Designing a nanobody against a putative dehydrogenase

The target is a putative dehydrogenase from Enterobacteriaceae: MTLHCAFIGFGKSTTRYHLPYVLNRKDTWHVAHIFRRHAKPEEQAPHYSHIHFTSDLDEVLGDPQVKLVIVCTHADSHFEYAKRALEAGKKCAG

The starting nanobody, numbered sequentially rather than by an antibody scheme: QVQLQESGGGLVQAGGSLRLSCAASGNTFSSRSMGWYRQAPGKEREFVAAIFSSGYLLYADSVKGRFTISRDNAKNTVYLQMNSLKPEDTAVYYCASAYARYWGQGTQVTVSS

Every structure and outcome here is predicted, and none is measured.

Q: Do F52K, S54H and Y99K together give the target a stronger predicted partner than the starting sequence?

A: No, a far weaker one, with no reliable pose. Originally, binder Phe52 (CDR2) and Tyr99 (CDR3) lie against the target's helical stretch from Asp58 to Gly62, while binder Ser54 hydrogen-bonds to target Glu59. Lysines might seem suited to this acidic patch, but charge may be a poor substitute for aromatic packing.

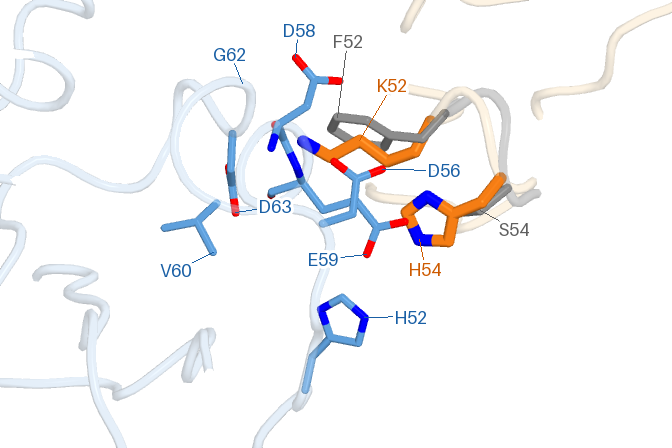
F52K and S54H laid onto the starting pose near target Asp58, Glu59 and Gly62, with old side chains gray, new ones orange and target residues blue. Each close-up shows one of several predicted models, with close polar atoms joined by dashes; a bond that most other predictions lack is treated as absent in the text.

Q: Are F52Y, S54R and Y99T expected to make this binder stickier?

A: No, far less sticky. The model cannot place it with confidence. Threonine probably cannot reach target Asp58, to which binder Tyr99 hydrogen-bonds, and arginine may crowd the serine's site, but the effects are not separated.

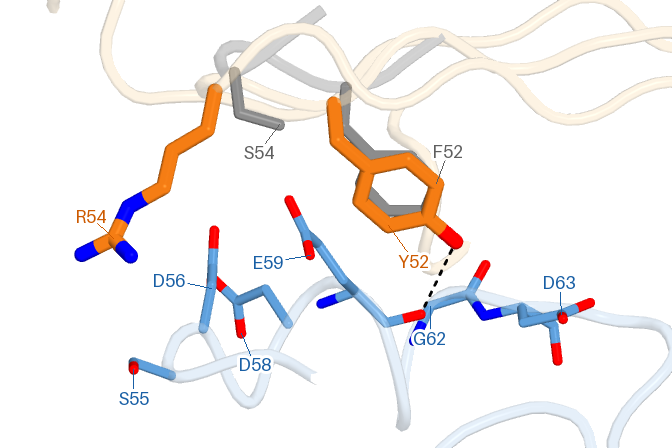
F52Y and S54R near target Asp56, Asp58 and Glu59.

Q: Is the design with S54W and Y56P predicted to be the better binder?

A: No, it is predicted to be far worse, and its position is uncertain. Binder Tyr56 in CDR2 rests against target His33, His52 and Glu59, and hydrogen-bonds to that His52. Proline offers neither aromatic ring nor hydroxyl and may distort the loop, while tryptophan adds bulk nearby.

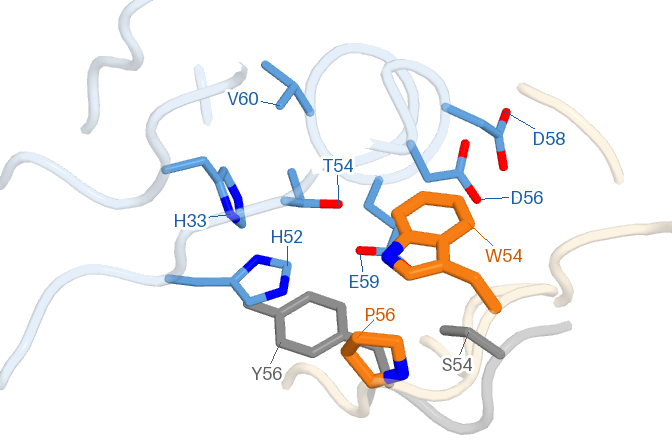
S54W and Y56P laid onto the starting pose near target His33, His52 and Glu59.

Q: For predicted binding, is S54F better than the starting sequence, worse or the same?

A: Much worse, with no dependable pose. Phenylalanine cannot make the hydrogen bond from binder Ser54 to target Glu59, and this lone mutation suggests that the position needs something small and polar.

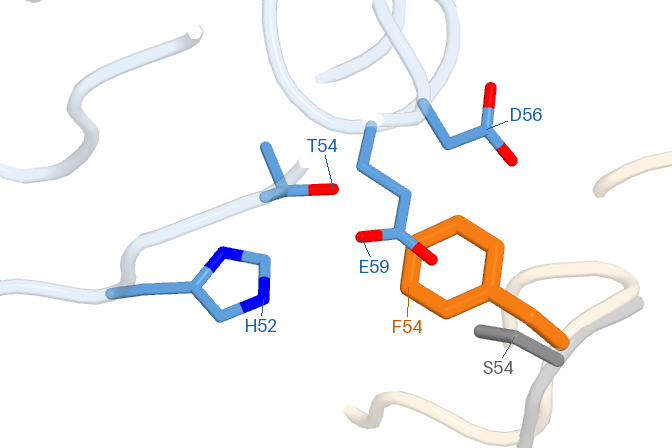
S54F laid onto the starting pose near target Thr54, Asp56 and Glu59.

Q: Do S33D, Y56F and Y59L give the target a stronger modelled partner?

A: No, a much weaker one, which cannot be placed reliably. Binder Ser33 (CDR1) grazes target Asp58, so an aspartate there may be repelled. Y56F removes the hydroxyl available to target His52, and Y59L alters a CDR2 residue that only brushes target Gln65. Any of these could contribute.

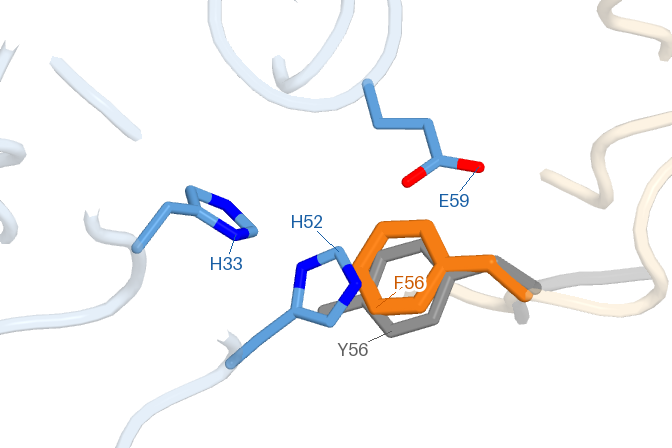
Y56F near target His33, His52 and Glu59.

Q: Does L58Y make the binder stickier in the prediction?

A: No, far less sticky. Binder Leu58 in CDR2 sits against Asp63 in a target loop. Tyrosine yields no trustworthy pose, perhaps because its ring is too large for that space.

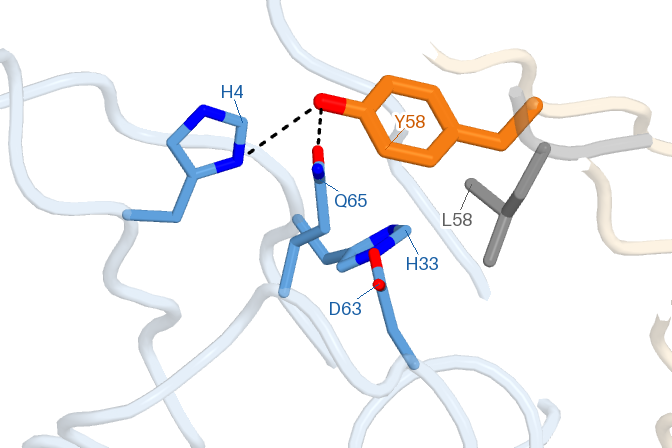
L58Y near target His33, Asp63 and Gln65.

Q: Is the design with S33N and R101E predicted to bind better?

A: Yes, better. Binder Asn33 hydrogen-bonds to target Asp58, which serine scarcely reaches. Binder position 101 in CDR3 has no lasting contact as arginine or glutamate. The longer amide side chain is a plausible cause, though neither mutation is tested alone. Both are kept in the parent sequence, the best design so far.

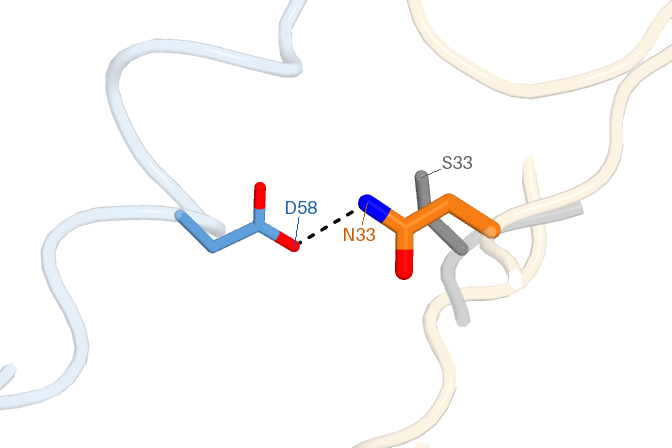
S33N beside target Asp58.

Q: Is F52Q computed to bind better than the parent sequence, worse or the same?

A: Far worse, and no convincing pose emerges. Binder Phe52 covers target Asp58, Glu59 and Gly62. Glycine leaves the helix backbone exposed, and a flat ring probably covers this surface better than a flexible, polar glutamine.

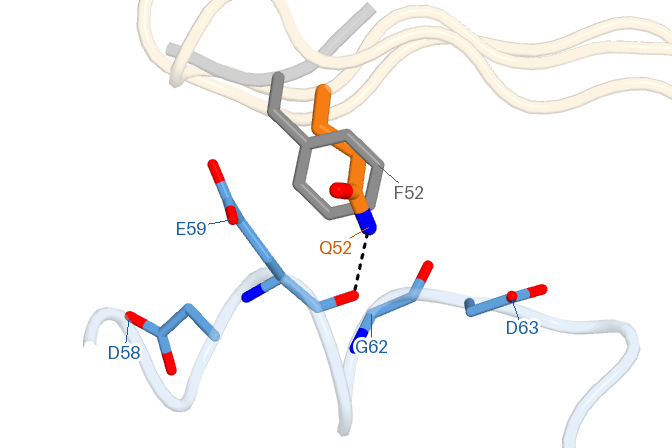
F52Q near target Asp58, Glu59 and Gly62.

Q: Does Y99F give the target a stronger predicted partner than the parent sequence?

A: No, a weaker one. Binder Phe99 lies against target Asp58 and Gly62 but lacks tyrosine's hydrogen bond to Asp58. Binder Asn33 also loses its bond to that residue. A new backbone hydrogen bond between binder Tyr59 and target Gln65 apparently does not make up for the missing hydroxyl.

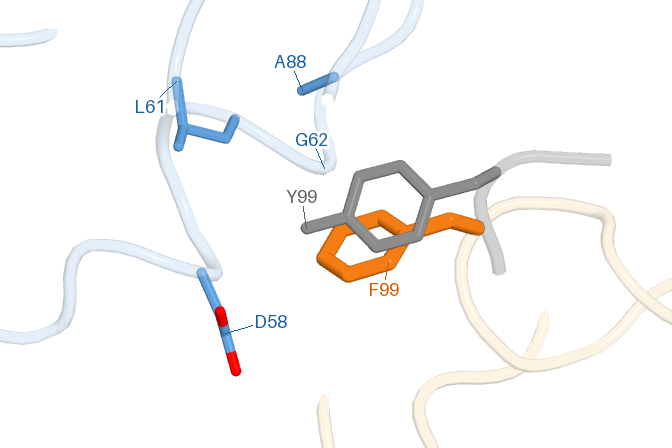
Y99F near target Asp58, Leu61 and Gly62.

Q: Are Y56W, L58V and Y99L expected to make the binder stickier?

A: No, much less sticky, with an unresolved pose. The binder's tyrosines hydrogen-bond to target His52 and Asp58, and both hydroxyls go at once. Valine also shortens the side chain facing target Asp63. The loss cannot be assigned to one mutation.

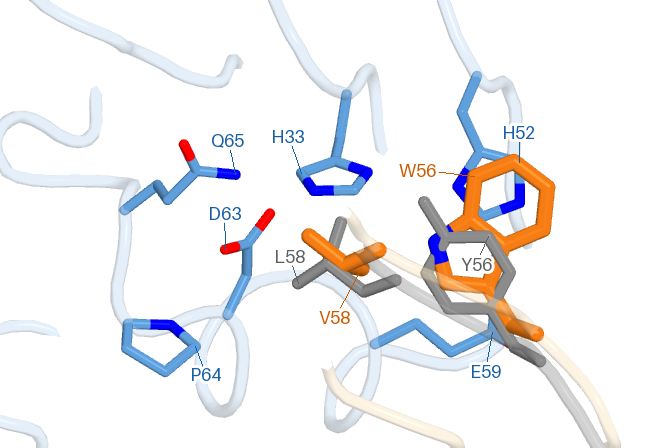
Y56W and L58V near target His33, His52 and Asp63.

Q: Is the design with F52Y, S54G and Y59E predicted to be the better binder?

A: No, it is predicted to be far worse, and its contacts cannot be trusted. Glycine lacks the hydroxyl that binder Ser54 offers target Glu59, glutamate brings negative charge toward an acidic surface, and tyrosine may fit poorly where binder Phe52 meets the helix. All three explanations remain open.

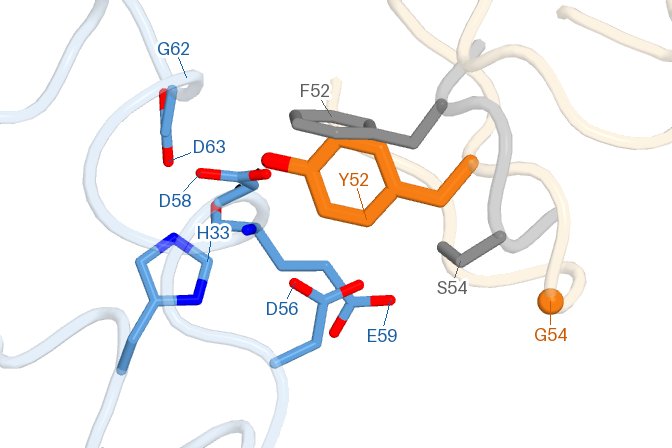
F52Y and S54G near target Asp58, Glu59 and Gly62.

Q: With L58I, Y59F and Y99F, is predicted binding better, worse or the same?

A: Worse than the parent sequence. Binder Ile58 still meets target Asp63, and binder Phe59 gains a backbone hydrogen bond to target Gln65. However, binder positions 33 and 99 lose their hydrogen bonds to target Asp58, just as with Y99F alone, which makes that mutation the likely cause.

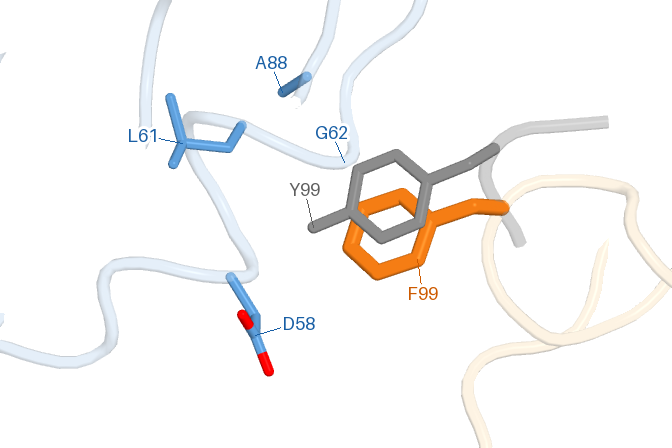
Y99F near target Asp58, Gly62 and Ala88.

Q: Do N33H, Y56R and L58W give the target a stronger modelled partner than the parent sequence?

A: No, a far weaker one, with no settled pose. These mutations replace binder residues that hydrogen-bond to target Asp58 and His52, and put a large ring opposite target Asp63, where it may crowd the interface as suspected for L58Y. Their separate effects are unknown.

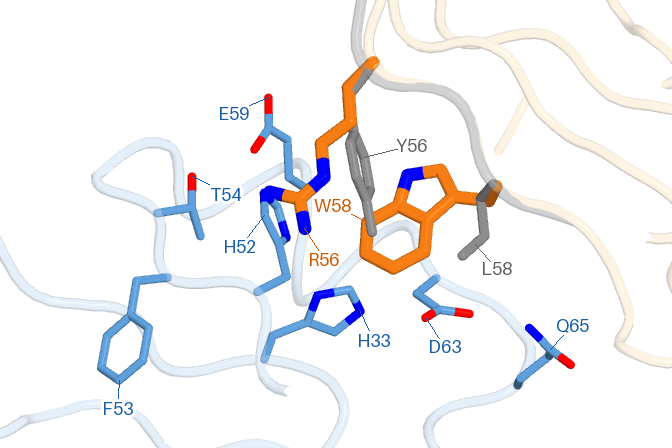
Y56R and L58W laid onto the earlier pose near target His52, Glu59 and Asp63.

Q: Is A98I expected to make the binder stickier?

A: Yes, stickier. Binder Ala98 in CDR3 makes no stable contact, whereas isoleucine reaches target Gly62, plausibly filling a gap over the helix. Binder Tyr99 adds packing against target Asp58, and binder Tyr59 gains a backbone hydrogen bond to target Gln65. The gain comes even though binder Asn33 loses its bond to target Asp58 and binder Phe52 leaves target Gly62. A98I joins the parent sequence.

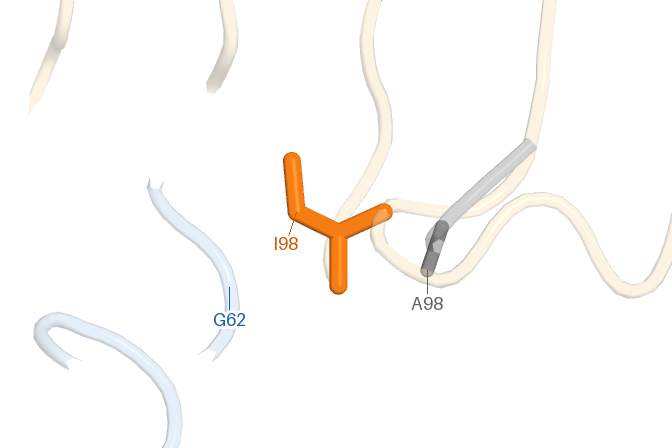
A98I beside target Gly62.

Q: Is the design with Y99L predicted to bind better than the parent sequence?

A: No, worse. Binder Tyr99 hydrogen-bonds to target Asp58 and lies against Asp58, Leu61 and Gly62. Leucine only skims the latter two, suggesting that a hydrophobic side chain alone is not enough.

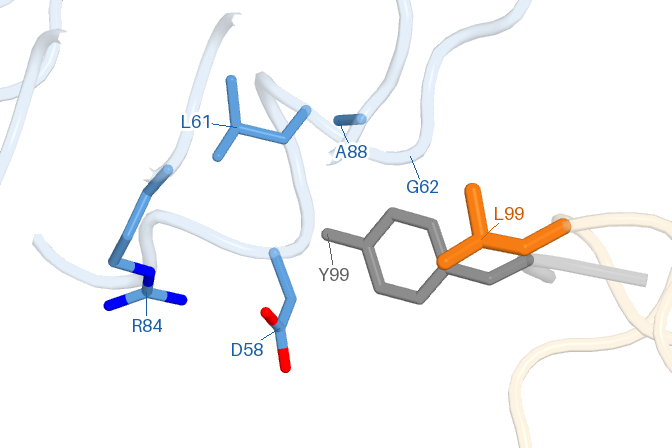
Y99L near target Asp58, Leu61 and Gly62.

Q: With S31A, R32K and A100R, is predicted binding better, worse or the same?

A: Better, and all three are kept. None of the old residues holds a steady contact. Binder Lys32 (CDR1) now brushes target Asp58 and binder Arg100 (CDR3) grazes target Pro64, while binder Ala31 stays clear and binder Tyr59 loses its bond to target Gln65. These faint contacts do not explain the gain.

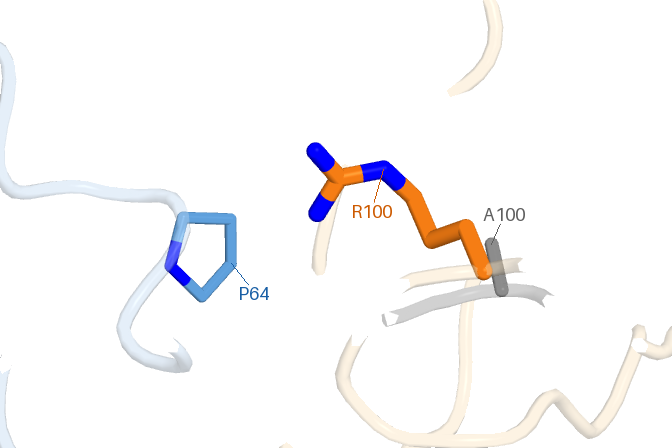
A100R beside target Pro64.

The best design carries S31A, R32K, S33N, A98I, A100R and R101E, and is predicted to bind far better than the start, with a confidently modelled interface: QVQLQESGGGLVQAGGSLRLSCAASGNTFSAKNMGWYRQAPGKEREFVAAIFSSGYLLYADSVKGRFTISRDNAKNTVYLQMNSLKPEDTAVYYCASIYREYWGQGTQVTVSS

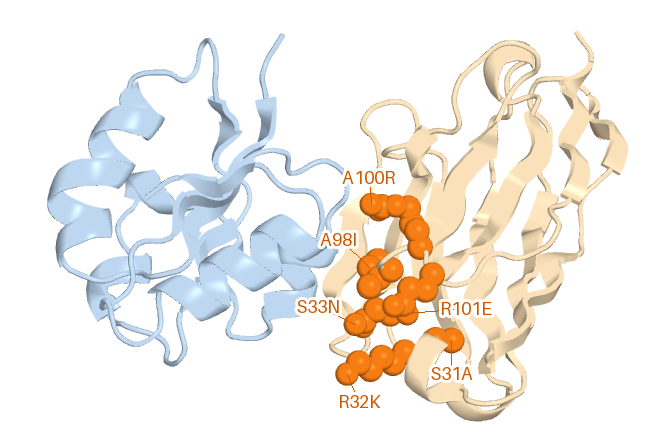
The final complex, with the target pale blue, the binder pale orange and side chains that differ from the start as orange spheres.

The predictions favor a binder that covers the target's acidic helix with rings and hydrogen bonds. They favor binder Phe52 against target Asp58 and Glu59, a small polar Ser54 bonding to Glu59, and Tyr99 with its hydroxyl toward Asp58, joined by a hydrophobic Ile98 over target Gly62. Around these, binder Tyr56 meets target His33 and His52, an aliphatic binder Leu58 meets target Asp63, and framework Phe47 meets target Pro64 and Gln65.

The predictions disfavor large rings at binder positions 54 and 58, losing the ring at 52 and losing the hydroxyl at 99. Every design that replaces binder Tyr56, or puts lysine or arginine at 52, 54, 56 or 99, also fares badly, although those mutations always come with others.